# Reading a minibinder's interface with DsrE

The binder covers a patch of the archaeal sulfur reduction protein DsrE where the exposed edge of a β-sheet lies beside a helix. Methionines and phenylalanines make the patch largely hydrophobic, and charged residues line its rim.

The target sequence is: MADKNVFFLIRKTAKEEVASIAIDHALGCLTVLEFEVEPMVAFAGDGVLNVLKEQEGMDAYGVESVEERVKMLLMSDVKVLVLKEDMDRLGITEEMITDAKEYDAEEAVTPASWEEIQKGMEEADMVMFF

The starting binder, 89 residues long, is: DDDDDDLSNGVRIYIDADTGKLEIFFSADDDDDDIDELIDAIRDFADSLDEEEFEDENGNSIKVYVLEAKSRLGYFPIFFILLRYLVKN

Backbone model:
């Protein structure tokens, strides 16, 4: 039985509610179809703000946090990428990024090049843009 | 095959939640009843649905369905219908 891959590219912040909906779709792949569908998530553009720790996002950028949803992705072993170029553009350092270490998660939000993100989209059976 | 980004390996689906535009690429099996049922199921959620056909570099027939969801969130049911199709095939 072949695994199917769904790649989510999230370019919008939680302020527009779209990021929360997008992450919930990725988590939904695990709860409804967990043995057949493997989600992968990448944040790019202004969407990279979604990976910030709550204090960092509120204090520096004025964005509401989706930190707990990102932690749920990591706890669920979903691969989560963040575009390095957009981190640099917005002044985001790795210490500002949330993690799920308190839950012993092995996955971490991983800075990635555009080439890596593009490869993930090209290899996926379905690509969803937010 | 070294040109492995083509559709020789089945179906490819792109959904843009910002525009509500969807593109669904199918390879080879023009008379597949499962594809017809899939398209019929998603038609109720679309404002438009166009069918195009192309030939890839290896001579394989590729069908493309281009559609627009009826509303900004209209892609939501389409996403789960497509996901279910992928799991079955």
């Amino acid at each position: 039985m072949a695994d199917k891959n769904v790649f989510f590219l999230i370019r919008k912040t939680a302020k527009e509610e779209v990021a929360s909906i997008a992450i919930d779709h990725a988590l939904g792949c695990l709860t409804v179809l967990e043995f057949e569908v493997e989600p992968m998530v990448a944040f790019a553009g202004d969407g990279v703000l979604n990976v910030l720790k709550e204090q960092e996002g509120m204090d520096a950028y004025g964005v509401e946090s989706v930190e707990e949803r990102v932690k749920m992705l990591l706890m669920s072993d979903v691969k989560v990428l963040v575009l390095k170029e957009d981190m640099d553009r917005l002044g985001i350092t790795e210490e500002m990024i949330t993690d799920a270490k308190e839950y012993d998660a092995e996955e971490a939000v991983t800075p990635a090049s555009w080439e890596e993100i593009q490869k993930g989209m090209e290899e996926a059976d379905m690509v969803m843009f937010f | 095959d070294d040109d492995d980004d083509d559709l020789s390996n089945g179906v490819r689906i792109y959904i843009d939640a910002d525009t509500g535009k969807l593109e669904i690429f199918f390879s080879a099996d023009d008379d597949d009843d499962d594809i017809d049922e899939l398209i019929d199921a998603i038609r109720d959620f679309a404002d438009s649905l166009d069918e195009e056909e192309f030939e890839d570099e290896n001579g394989n027939s590729i069908k493309v369905y281009v559609l627009e969801a009826k509303s900004r969130l209209g892609y939501f049911p389409i996403f789960f219908i497509l996901l279910r199709y992928l799991v079955k095939n």

The binder's first strand, which carries I13, Y14 and I15, pairs with the target's edge strand at V127 and F129. Its second helix lays F76, F79, L83 and L86 across the neighboring surface, from target H25 to K4. Every structure and change in binding described here comes from computation, and none has been observed in an experiment.

Each candidate is made from the running best, initially the starting binder, and compared with it. Replacements are always in the binder.

## The end of the helix

Problem. Binder L82 grazes target M126, while L86 rests against target K4, D125 and M126. Suppose L82→F and L86→P are introduced together. What happens to predicted binding?

Solution. It weakens greatly, and the candidate cannot be placed reliably on the target. Proline lacks the amide hydrogen a helix needs, which makes it a suspect, but the bulkier phenylalanine may contribute.

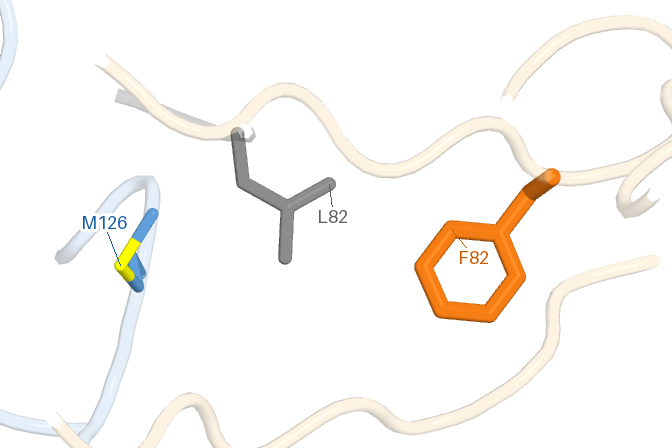
L82→F near target M126, overlaid on the earlier pose, with the old side chain gray, the new one orange and target residues blue. Throughout, dashed lines are the polar contacts of just the one model drawn; the text goes by what most predictions agree on, which may be fewer bonds.

Problem. Is L86→A alone, which trims the leucine lying against target K4, D125 and M126, predicted to be harmful or helpful?

Solution. Very harmful, apparently, and no dependable binding position emerges. Alanine suits helices, so the likely cause is the loss of leucine's nonpolar bulk against the target.

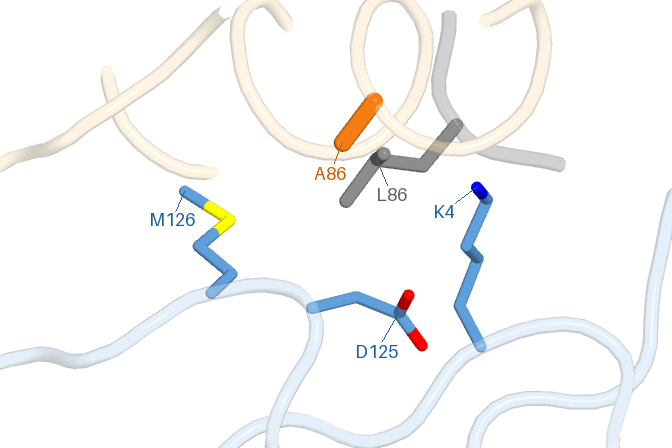
L86→A beside target K4, D125 and M126.

## The paired strand and the helical face

Problem. Binder I13 touches target M126 and forms a backbone hydrogen bond with V127; its neighbor Y14 lies on target F129. Does I13→W with Y14→I bring a predicted gain in affinity?

Solution. No, predicted affinity falls sharply, and the bound arrangement becomes uncertain. Tryptophan may crowd the paired strands, and isoleucine gives up an aromatic contact; the two effects cannot be separated.

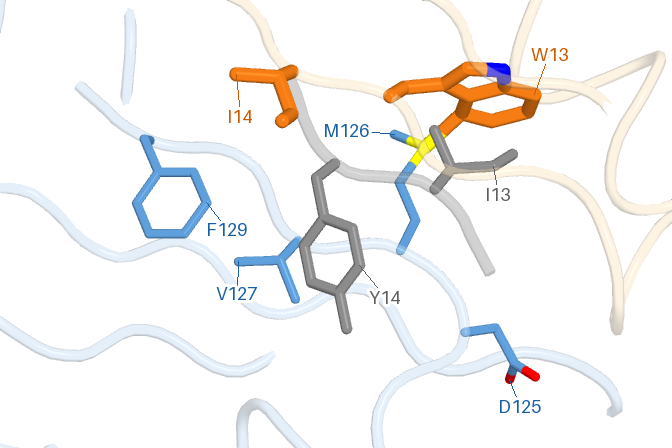
I13→W and Y14→I along target D125, M126, V127 and F129.

Problem. Binder R72, in a loop, brushes target E16, and F76 sits against target H25. What is the computed verdict on R72→I with F76→M?

Solution. Unfavorable: weaker predicted binding. I72 lightly touches target V18 and F130, and M76 still meets H25. A flexible methionine may cover the histidine less well than a flat ring does, though the lost arginine could also matter.

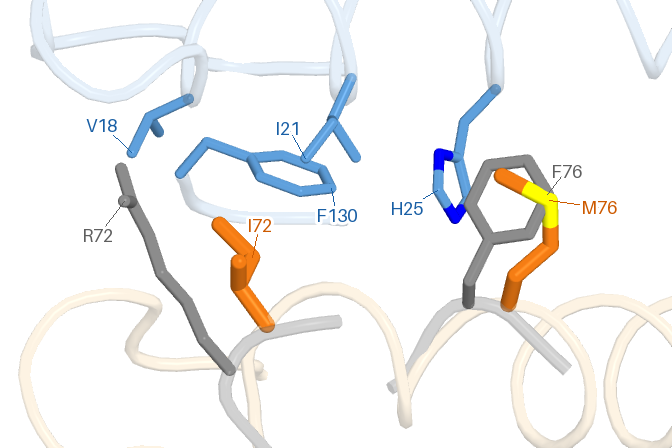
R72→I and F76→M near target V18, I21, H25 and F130, with the old binder overlaid on the new pose.

Problem. I13→R alone changes the side chain that meets target M126. Would this candidate be preferred over the running best?

Solution. No, the running best is predicted to bind far better, and the candidate has no trustworthy placement. Isoleucine is compact, nonpolar and well suited to strands, whereas arginine probably forces a long, charged group into a snug hydrophobic site.

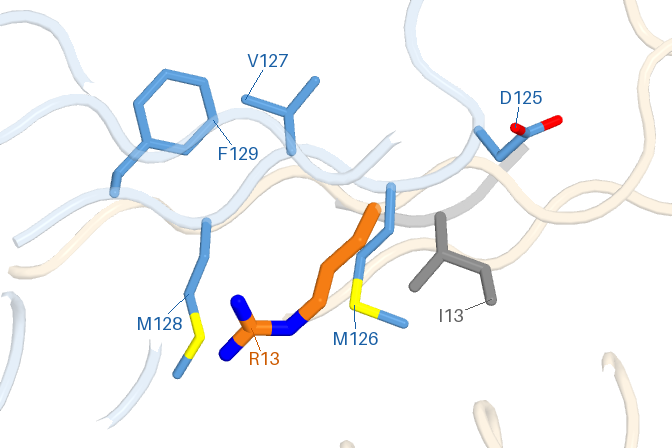
I13→R against target D125 to F129, overlaid on the earlier pose.

Problem. Binder F79 nestles among target F8, H25, C29, M126 and M128, while F80 has no persistent target contact. With F79→Y and F80→V, should we expect a stronger binder or a weaker one?

Solution. A weaker one, by prediction. Y79 keeps F8, H25 and M128 and hydrogen-bonds to the H25 backbone, but loses C29 and M126; V80 reaches target V32. The hydroxyl may pull the ring from its hydrophobic seat, although the valine's share is unknown.

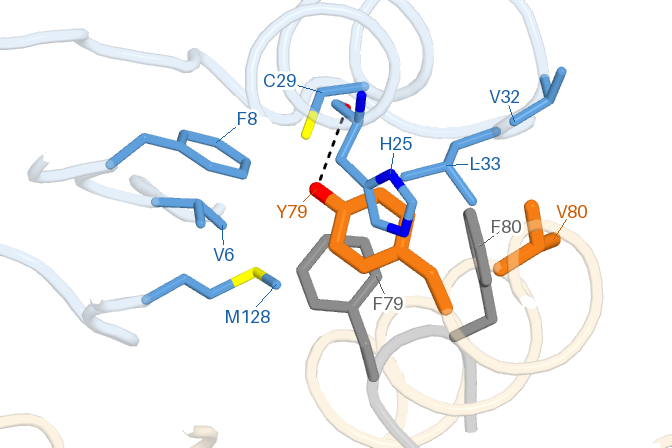
F79→Y and F80→V among target F8, H25, C29, V32 and M128.

Problem. Binder L82 only skims target M126, and the terminal N89 skims target K4. Suppose we introduce L82→R and N89→Y. How does predicted binding respond?

Solution. It drops steeply, with no credible model of the complex. Such light contacts hardly explain this. L82 may help support the binder's own fold, but neither candidate that alters it does so in isolation.

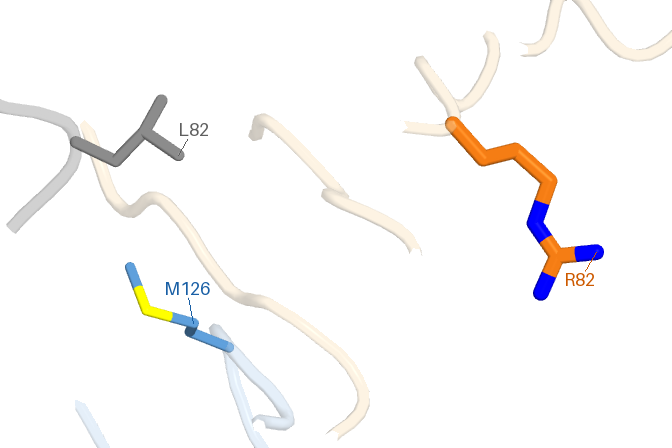
L82→R near target M126, overlaid on the earlier pose.

Problem. I13→Y replaces the isoleucine against target M126, and F80→N replaces a ring with no regular target partner. Is the pair likely to be harmful or helpful?

Solution. Strongly harmful in the prediction, which cannot settle on a binding position. As with tryptophan and arginine, a side chain larger than isoleucine may not fit at 13, though N80 could contribute.

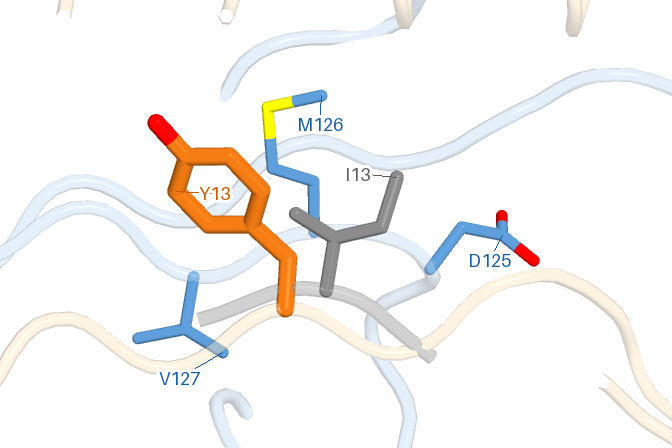
I13→Y beside target D125, M126 and V127, overlaid on the earlier pose.

Problem. Binder I15 leans on target M128 and is hydrogen-bonded, backbone to backbone, with F129; F80 makes no lasting target contact. Does I15→R with F80→A raise predicted affinity?

Solution. No, it lowers predicted affinity. R15 preserves the backbone bond but touches target F130 instead of M128, and A80 finds no partner. Losing the hydrophobic cover over M128 is a plausible cause, unproven in a paired change.

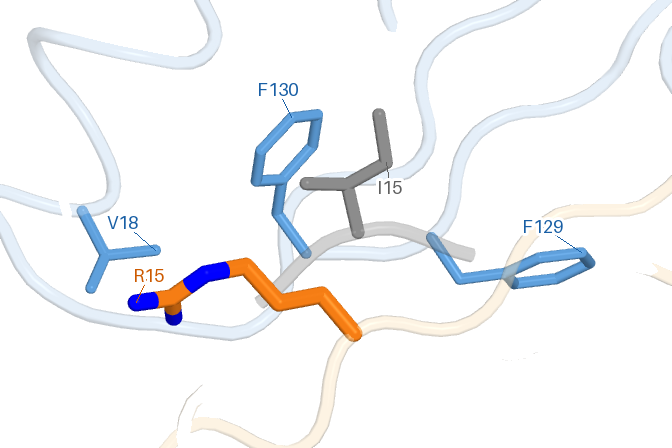
I15→R near target V18, F129 and F130, with the old binder overlaid on the new pose.

Problem. Binder Y14 lies on target F129, and L86 on target K4, D125 and M126. What verdict do you expect for Y14→E with L86→A?

Solution. Unfavorable: predicted binding weakens, and the binder shifts. E14 still touches F129, while A86 has only a backbone hydrogen bond to K4. Binder L7 now meets target M121, L83 meets target F35, and R84 forms a salt bridge with target E34. These gains may explain why the loss is milder than with L86→A alone, but they apparently do not make up for the original packing.

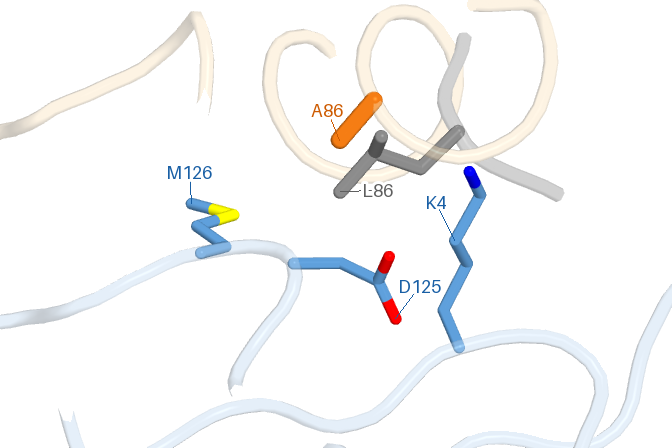
L86→A next to target K4, D125 and M126.

## The start of the strand and the surrounding positions

Problem. Binder R12 makes only glancing contact with target E122, A124 and D125. Would R12→K be preferred over the running best?

Solution. Yes, it is predicted to bind better, and it becomes the running best. The lysine hydrogen-bonds to the backbone of target M121, E122 and A124 and lies along A124 and D125. Binder N9 also gains a hydrogen bond to D125, and D16 a contact with target F129. A target helix ends here, leaving carbonyl oxygens exposed, and lysine's compact ammonium group probably fits among them better than arginine's broad, flat tip.

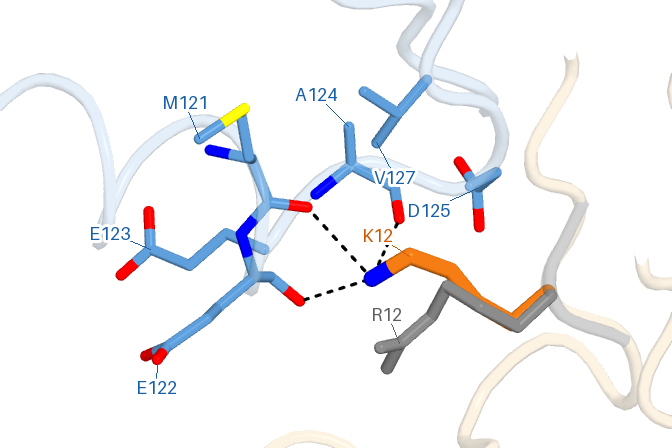
R12→K beside target M121 to D125 and V127.

Problem. Neither binder K63 nor R72 holds a consistent target contact in the running best. Do K63→R and R72→A make a stronger or a weaker predicted binder?

Solution. Neither; predicted binding is about equal, and the running best stays. Both new residues remain unengaged, and binder D16 loses its contact with target F129. That contact and the arginine at 72 both seem dispensable here.

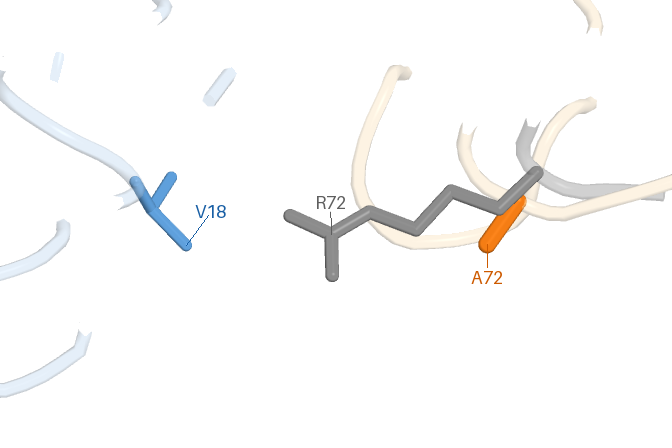
R72→A near target V18.

Problem. Binder K12 bonds to the backbone of target M121, E122 and A124, while I13 touches M126 and pairs with D125 and V127. Suppose K12→L and I13→M are introduced. What becomes of predicted binding?

Solution. It weakens severely, and the binder's position is no longer well defined. Leucine's side chain cannot donate hydrogen bonds, and methionine lacks isoleucine's strand-favoring branch. Either could be responsible.

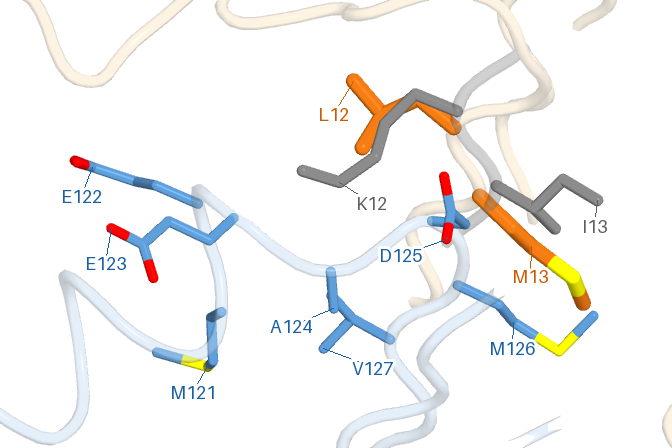
K12→L and I13→M along target M121 to V127, overlaid on the earlier pose.

Problem. Binder S8, in a loop, and L22, on the second strand, have no stable target contacts. Are S8→K and L22→I together predicted to harm or help?

Solution. They help, apparently, and both enter the running best. K8 brushes target E123, while I22 stays clear of the target. A positive charge may suit this acidic rim, and isoleucine may steady the binder's sheet, but neither is tested alone.

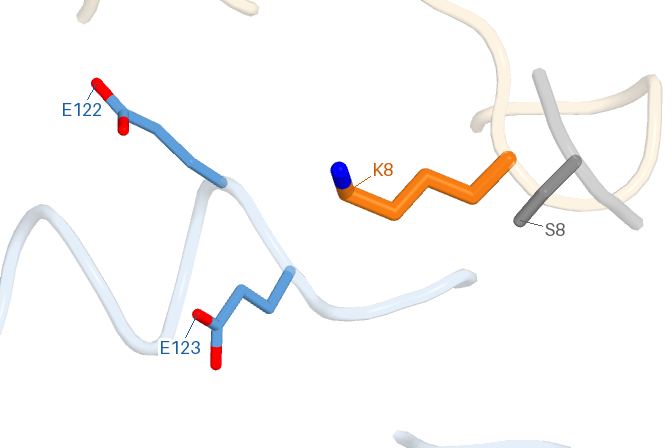
S8→K near target E122 and E123.

Problem. Binder K12 engages the target backbone at M121, E122 and A124, and L83 rests on target L33, V37 and M126. Does K12→P with L83→K increase predicted affinity?

Solution. No, the predicted loss is large, and no convincing complex forms. Proline removes lysine's hydrogen bonds and can distort a strand, while K83 brings charge to a hydrophobic patch. Both are plausible causes.

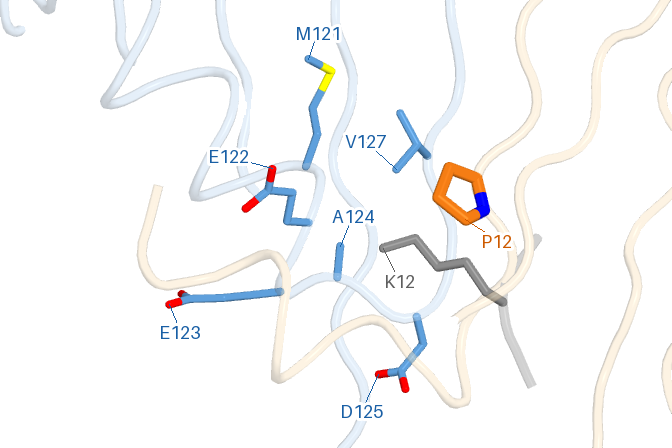
K12→P beside target M121 to D125 and V127, overlaid on the earlier pose.

## The periphery and both ends of the strand

Problem. Binder D31, in a loop, and F80, on the helix, both lack a regular partner on the target. What is the computed verdict on D31→V with F80→R?

Solution. Favorable: stronger predicted binding, so both are carried forward. Neither new residue touches the target consistently. Elsewhere, binder Y75 gains a hydrogen bond to target H25, and F79 loses target F8. Both replacements make the acidic binder less negative, which may suit an acidic target, but the contacts do not establish a cause.

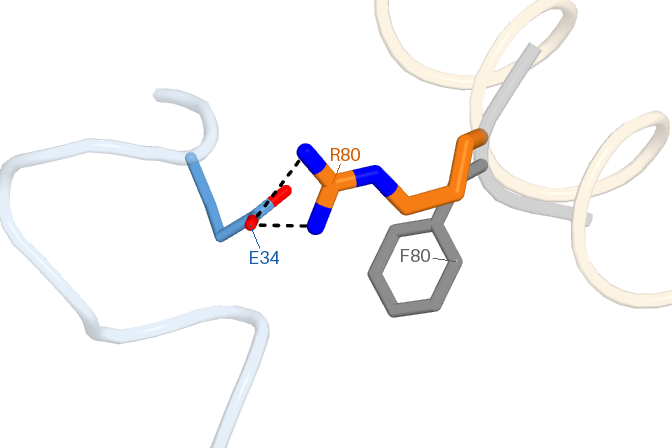
F80→R near target E34.

Problem. K12→W alone replaces the lysine bonded to the backbone of target M121, E122 and A124. Would this candidate be preferred over the running best?

Solution. No, the running best is predicted to bind much better. The binder shifts, with W12 lying on target V127 and F129. Binder K8 now meets target E122, Y14 hydrogen-bonds to target R11, and I15 touches target F130. However, N9 loses target K4 and D125, and I13 loses its backbone bond to D125. The lysine evidently anchors this end of the strand in a way that hydrophobic bulk cannot.

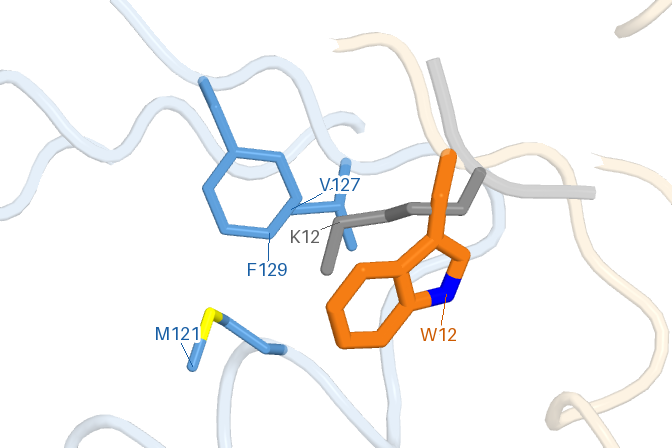
K12→W near target M121, V127 and F129, with the old binder overlaid on the new pose.

Problem. Binder D16 touches target F129 at the strand's far end. Does D16→M give a stronger predicted binder or a weaker one?

Solution. Neither; predicted binding is much the same, and the replacement is not kept. M16 also touches F129, and binder D18 gains a salt bridge with target R11. The position is probably too exposed for added hydrophobicity to pay.

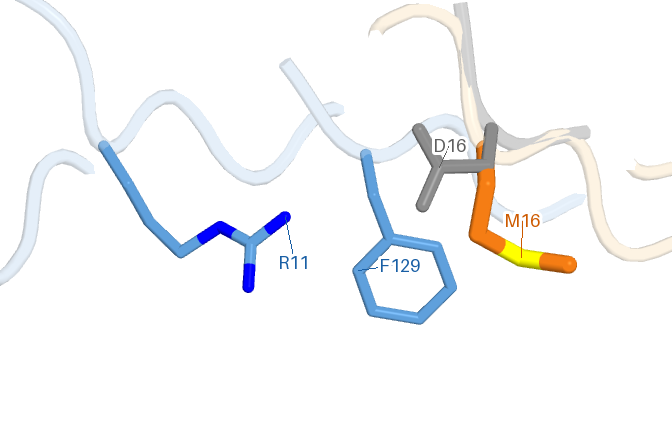
D16→M beside target R11 and F129.

## The whole interface

The best design overall carries S8→K, R12→K, L22→I, D31→V and F80→R. It is predicted to bind far better than the starting binder, with a confidently modelled interface.

Its sequence is: DDDDDDLKNGVKIYIDADTGKIEIFFSADDVDDDIDELIDAIRDFADSLDEEEFEDENGNSIKVYVLEAKSRLGYFPIFRILLRYLVKN

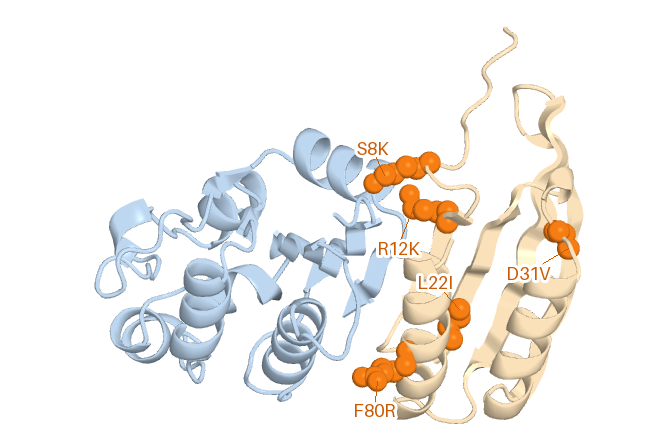
The final complex, with the target pale blue, the binder pale orange and side chains that differ from the start as orange spheres.

The predictions favor a binder that extends the target's sheet, with I13, I15 and A17 pairing along the backbone from target D125 to F129. They favor isoleucine at 13 against target M126 and, less certainly, isoleucine at 15 against M128 and tyrosine at 14 over V127 and F129.

At position 12 they favor lysine, whose tip reaches the backbone of target M121, E122 and A124. Polar contacts complete the rim: binder K8 with the backbone of target E123, N9 with target D125, and D18 with the target's own K12.

On the helix, they favor hydrophobic side chains: F76 and F79 around target H25, L83 on V37, and L86 beside K4 and D125, with Y75 hydrogen-bonding to H25. Only L86 among these is tested alone. Positions 16, 63 and 72 appear more tolerant.

The predictions argue against bulk or charge at 13, tryptophan at 12 and a small side chain at 86. Paired replacements also caution against proline in the strand or helix and charge at 15, 82 or 83. New contacts elsewhere do not appear to compensate when the central packing or strand pairing is lost.